A nanobody against an AIG2-like protein from Deferribacter

The target was a gamma-glutamylcyclotransferase AIG2-like domain-containing protein from Deferribacter, possibly just one domain of it. Its largely helical site included hydrophobic residues (V17, I20, I21, Y73), acidic ones (D72, E74, D75) and a stretch near the C-terminus (I123 to E132).

Target sequence: MYEYFFFYGTLRFGCPVSSIILKTAKYITTITLHGNLYLTEDKYPVFVPGSSGTVVGDIFEVPSNLITQLDDYEDINSQYSPYKRVKMIKNNITFWVYAANENFIKQLNKSKKIPSGDWIKFIKKHRHKLVEK

Starting nanobody sequence: QVQLQESGGGLVQAGGSLRLSCAASGRTSIIKFTGWFRQAPGKEREFVTAILSSGRILNYADSVKGRFTISRDNAKNTAYLQMNSLKPEDTAVYYCAGFRKPAGGTFEESAYWGQGTQVTVSS

In silico complex, binder last:
Amino acid sequence: MYEYFFFYGTLRFGCPVSSIILKTAKYITTITLHGNLYLTEDKYPVFVPGSSGTVVGDIFEVPSNLITQLDDYEDINSQYSPYKRVKMIKNNITFWVYAANENFIKQLNKSKKIPSGDWIKFIKKHRHKLVEK
Amino acid sequence: QVQLQESGGGLVQAGGSLRLSCAASGRTSIIKFTGWFRQAPGKEREFVTAILSSGRILNYADSVKGRFTISRDNAKNTAYLQMNSLKPEDTAVYYCAGFRKPAGGTFEESAYWGQGTQVTVSS
């Protein structure tokens, strides 16, 4: 049994560690959703849906038995998580998204907006600034 | 920020067992999952297995399924790799890695790496 997911950040096709977390999932296509991405203090993105703006992400077909490990990776059961898992529809495809929860929105720092809405493009442009050791 | 220390490597006969440990210290709260990797001479580093900080097992490489078991003790911030039914092909340096949510860069840049521990399996 399979579910569709929209991944716009650290699990996008070609991002580091996506091949470990999503090993048994299948990339389907890249689409856009309305809304914006915001960079957290720990340097990963959070999607805030909206009526404007553009966020680029990948649709994956995900075996249903991976959903719990995805929820764990995204830490959605913690009261400190920025995410909630929600269903959305586009192009007759219903899919899950890890989107901003209410706590993240209350504390939203608009200066952390990722202008392109495209995580892959953003990390290519800002690699040295984001990967500090 | 995070330091990882492997232990438990050594020389063992084929069919034998070893248990590797990966102790994490420092700012361990940023680690989302811990992985074991291995590198044989002349080969690229390969994925063996990984475990989420919650204790949920992510995956095993096909070559080790049924023989290796990953686990962790959250109170000690330590991950373990139990290696049973060892084969000469398992000979490698074993590395543990603690992965934060990647900020970009390469796969290797997404993790804090241990120094490695040698496992040698004689026939």

Structures and outcomes alike were computed, not measured. Residues are numbered sequentially along each chain, not by an antibody scheme. Every substitution was in the binder, and each variant was built on and compared with the baseline, the best design up to that point.

1. The predicted effect of E109Y, in CDR3, was weaker binding. The glutamate had formed a salt bridge with target R127 and rested on V131. Tyrosine lay against target I123 and L130 instead, and the pose shifted. The new packing apparently could not replace the charge pair.

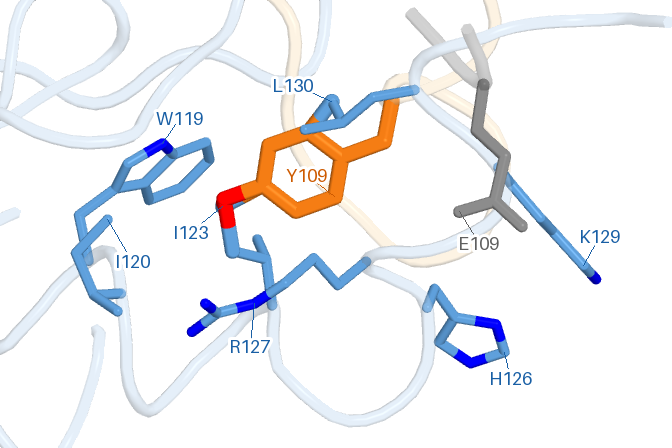
E109Y near target I123, R127 and L130, with the old binder laid onto the new pose, the old side chain gray, the new one orange and target residues blue. Here and below, any dashes link polar atoms that lie close in one sampled model; only those that persist from model to model count as bonds in the text.

2. For L52G in CDR2 with T106Y in CDR3, the prediction was sharply reduced binding. L52 had packed against target Q69 and Y73, while T106 only grazed P16 and R127. The variant could not be docked reliably, so lost leucine packing and tyrosine crowding both remained possible causes.

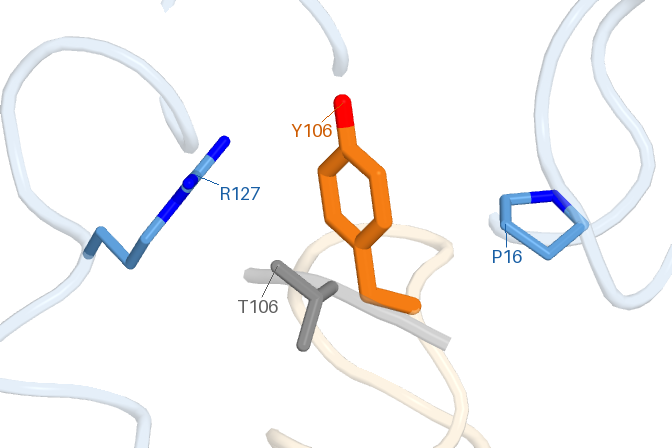
T106Y with target P16 and R127.

3. According to the prediction, N59I in CDR2 with P102Q in CDR3 left the binder's hold about the same. Position 59 stayed against target K23. Glutamine gave up proline's contacts with target T10, P16 and V17, reaching K43 and L130 and hydrogen bonding to the L130 backbone. Gains and losses may have balanced, and the baseline stood.

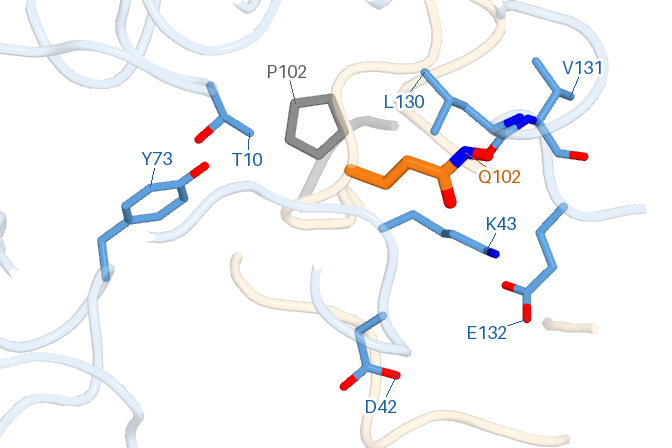
P102Q with target T10, K43 and L130.

4. With R56Y in CDR2 and G104M in CDR3, the computed verdict was impaired binding. Tyrosine kept arginine's packing on target T68 and Q69 but could not keep its salt bridge to D72. Methionine reached target L130, where glycine had made only glancing contacts nearby. The lost bridge was a plausible cost, though binder F33 also left target I20 and I21.

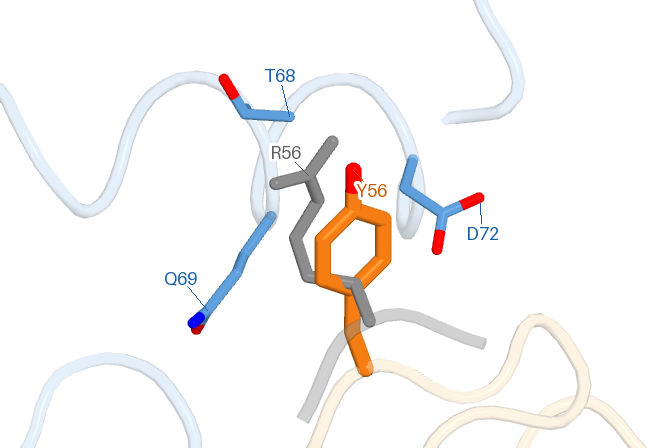
R56Y with target T68, Q69 and D72.

5. G105W with A111W, both in CDR3, was expected to weaken binding. Neither original residue had a firm contact, whereas W105 met target I123 and W111 met target I20. However, the pose shifted and binder L52, K101 and P102 each lost a contact, suggesting that the added bulk displaced existing packing.

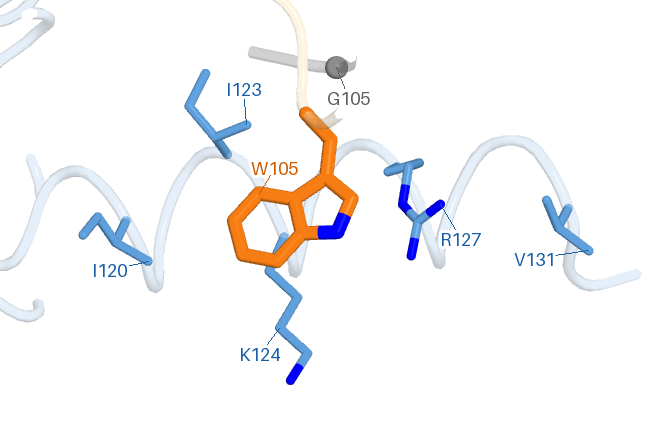
G105W with target I123, K124 and R127.

6. The prediction for K101M with F107A, both in CDR3, was greatly reduced binding. Methionine lost lysine's salt bridge to target E74 and its packing on Y44, lying against T10, V17 and Y73. Alanine could not reach target I20 as phenylalanine had. A charge pair and an aromatic contact went together, so neither could be blamed alone.

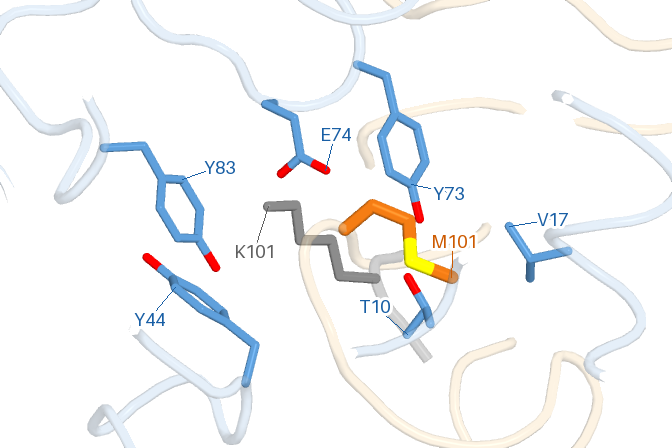
K101M with target V17, Y44, Y73 and E74.

7. In the model, S54G with L58M, both in CDR2, made the binder no better or worse at holding the target. Glycine dropped serine's hydrogen bond to target D72, while methionine preserved leucine's packing on I21 and Q69. That hydrogen bond seemed dispensable, at least in this pairing. The baseline was unchanged.

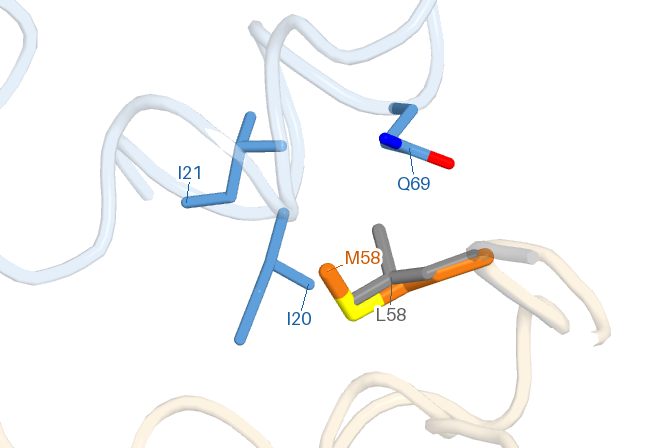
L58M with target I20, I21 and Q69.

8. When A103I was introduced in CDR3, the computed verdict was impairment. Isoleucine kept alanine's contact with target L130 and added K43, but binder F33, L52 and F99 lost contacts with target I21, Q69 and V17, respectively. The branched side chain may have disturbed the wider fit.

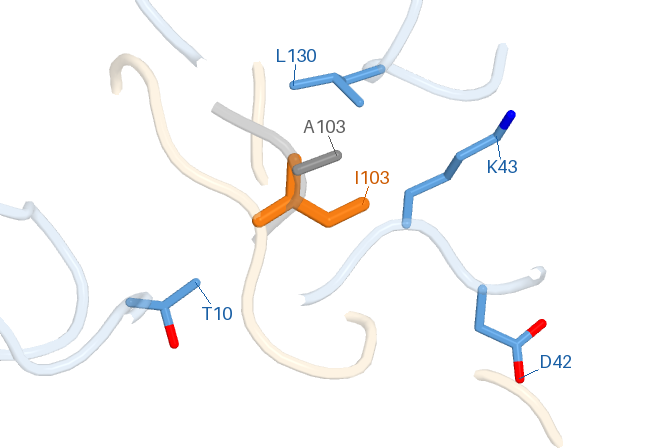
A103I with target K43 and L130.

9. S54E, in CDR2, was predicted to weaken binding. Serine's hydrogen bond to target D72 gave way to a negative charge close to target D75. Since glycine had been tolerated here, repulsion was a better explanation than the missing bond. A new salt bridge from binder K32 to target D75 did not rescue the variant.

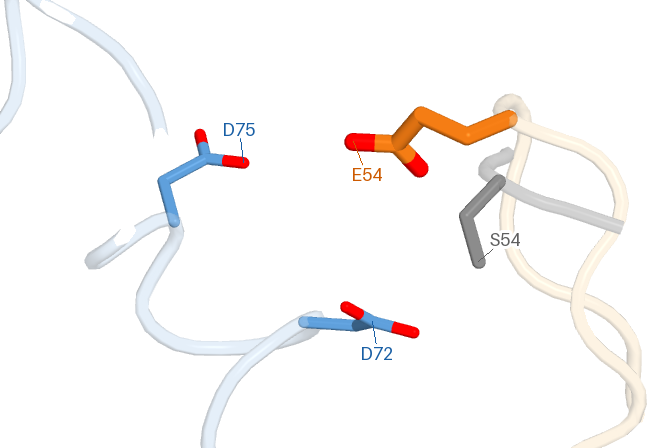
S54E with target D72 and D75.

10. For R56T in CDR2 with K101D in CDR3, the predicted result was reduced binding. Threonine traded arginine's salt bridge to target D72 for a hydrogen bond. Aspartate lost lysine's bridge to target E74 and only brushed T10 and Y44. Removing two positive charges from an acidic patch probably hurt, though their shares could not be separated.

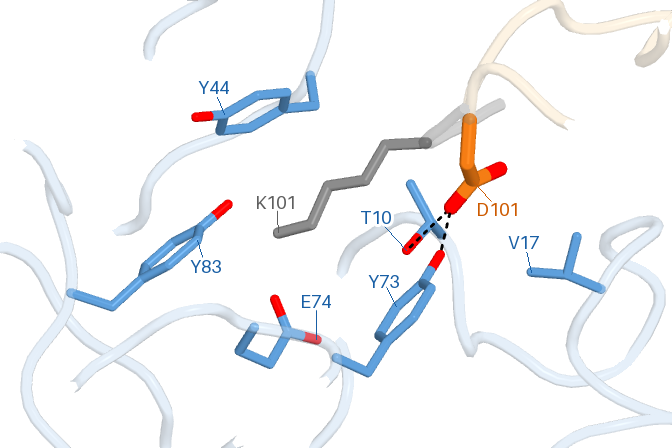
K101D with target T10, Y44 and E74.

11. According to the prediction, I57V in CDR2 with S110R in CDR3 loosened the binder's hold. Position 57 still just skimmed target Q69, while the faint contacts of position 110 moved from target P16 and V17 to L130, V131 and E132. These explained little, but binder F33 also lost its packing on target I21 and Y73.

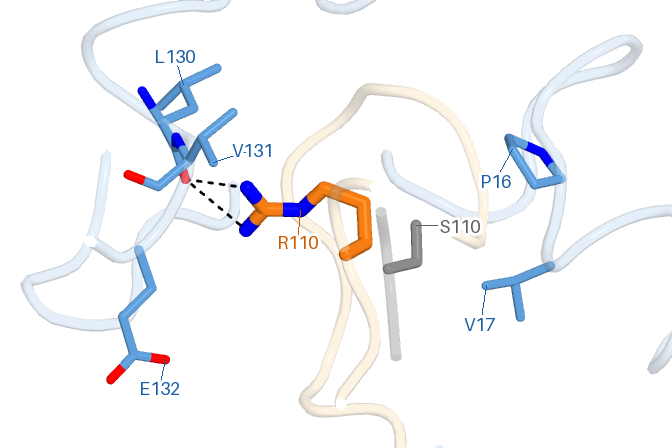
S110R with target P16, V17, L130, V131 and E132.

12. With G104L in CDR3, the computed verdict was essentially no change. Leucine packed on target L130 and V131, where glycine had offered almost nothing, but binder P102 left target T10 and V17 for K43. One set of contacts seemed to replace another, and the baseline stayed.

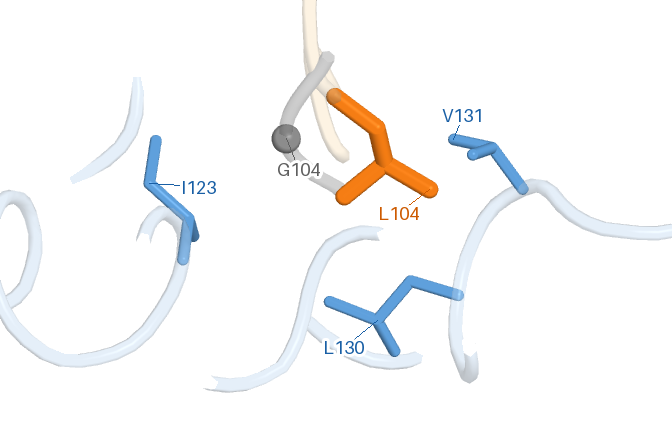
G104L with target I123, L130 and V131.

13. The predicted effect of P102S, in CDR3, was stronger binding. Serine left proline's site on target T10, P16 and V17, touched K43 and hydrogen bonded to the L130 backbone, as did binder R100. Glutamine had made a similar bond in variant 3 without a net gain, so serine's smaller size may have mattered, although N59I clouded that comparison. This variant became the baseline.

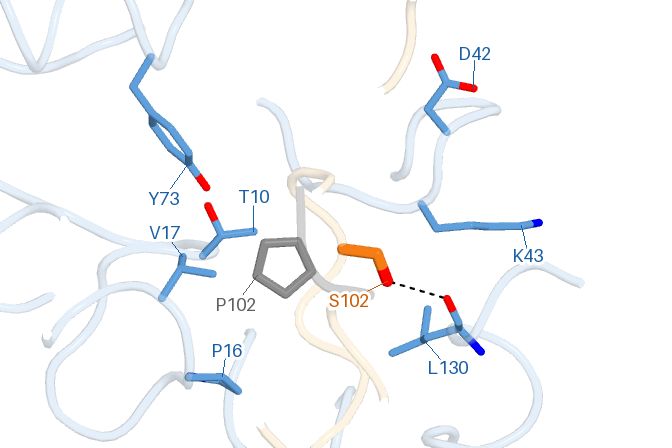
P102S with target T10, P16, V17, K43 and L130.

14. For R100M with Y112K, both in CDR3, the prediction was about the same binding. Methionine exchanged arginine's hydrogen bond to the target L130 backbone for packing on E132. Lysine went beyond tyrosine's slight touch on target E132, bonding to its backbone and contacting K133. Extra contacts at the target's tail seemed to add little, and neither substitution was kept.

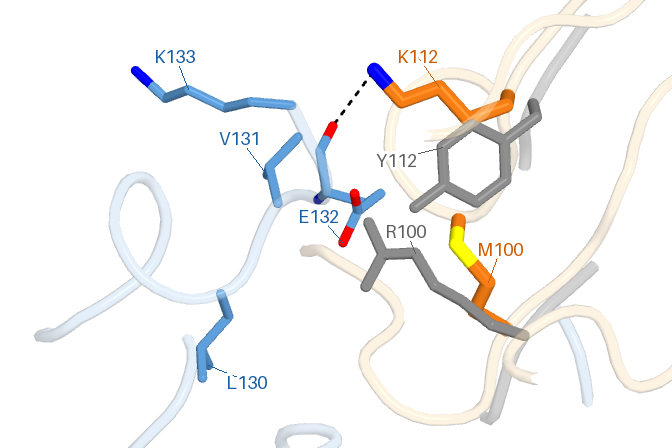
R100M and Y112K with target L130, E132 and K133.

15. In the model, G105L with S110T, both in CDR3, improved the binder's hold. Glycine had only grazed target P16 and R127, whereas leucine packed along I123, K124 and R127. Binder A103 also gained target I123, though binder R100 lost its hydrogen bond. Threonine remained as peripheral as serine, so leucine was the likelier contributor, perhaps fitting this helix more easily than tryptophan had. Both substitutions were carried forward.

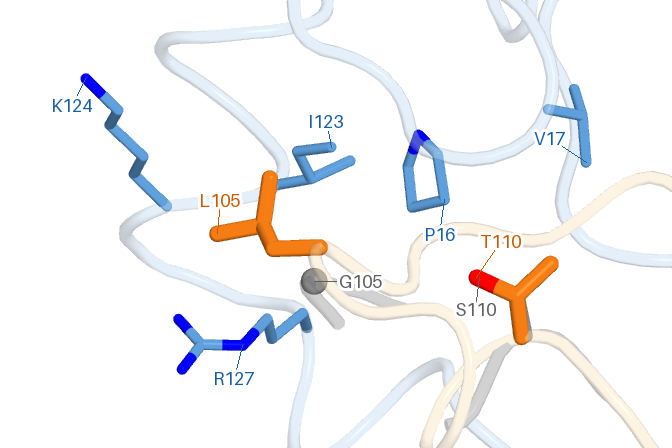
G105L and S110T with target P16, V17, I123, K124 and R127.

The best design overall carried P102S, G105L and S110T. It had a confidently modelled interface and was predicted to bind far better than the starting nanobody.

Final sequence: QVQLQESGGGLVQAGGSLRLSCAASGRTSIIKFTGWFRQAPGKEREFVTAILSSGRILNYADSVKGRFTISRDNAKNTAYLQMNSLKPEDTAVYYCAGFRKSAGLTFEETAYWGQGTQVTVSS

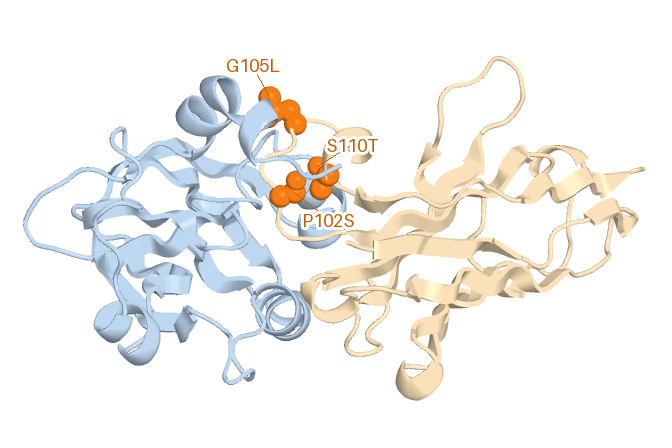
The final complex, with the target pale blue, the binder pale orange and side chains that differ from the start as orange spheres.

The predictions favored a hydrophobic core, with binder F33, F47 and F107 around target I20, leucine at 52 against Q69 and Y73, and leucine or methionine at 58 against I21. Around that core they favored complementary charges: binder R56 and K101 facing target D72 and E74, and binder E109 facing target R127. Binder R27 and K32 also paired with target D42 and D75, though neither was substituted.

In CDR3, the predictions favored a small polar serine at 102, alanine over isoleucine at 103, and a medium-sized aliphatic side chain at 105 along the target's I123 helix. They argued against an acid at 54, tryptophans at 105 and 111 together, and variants that gave up a salt bridge or shrank L52 or F107. Much of this evidence came from paired substitutions, so the individual preferences remained inferences.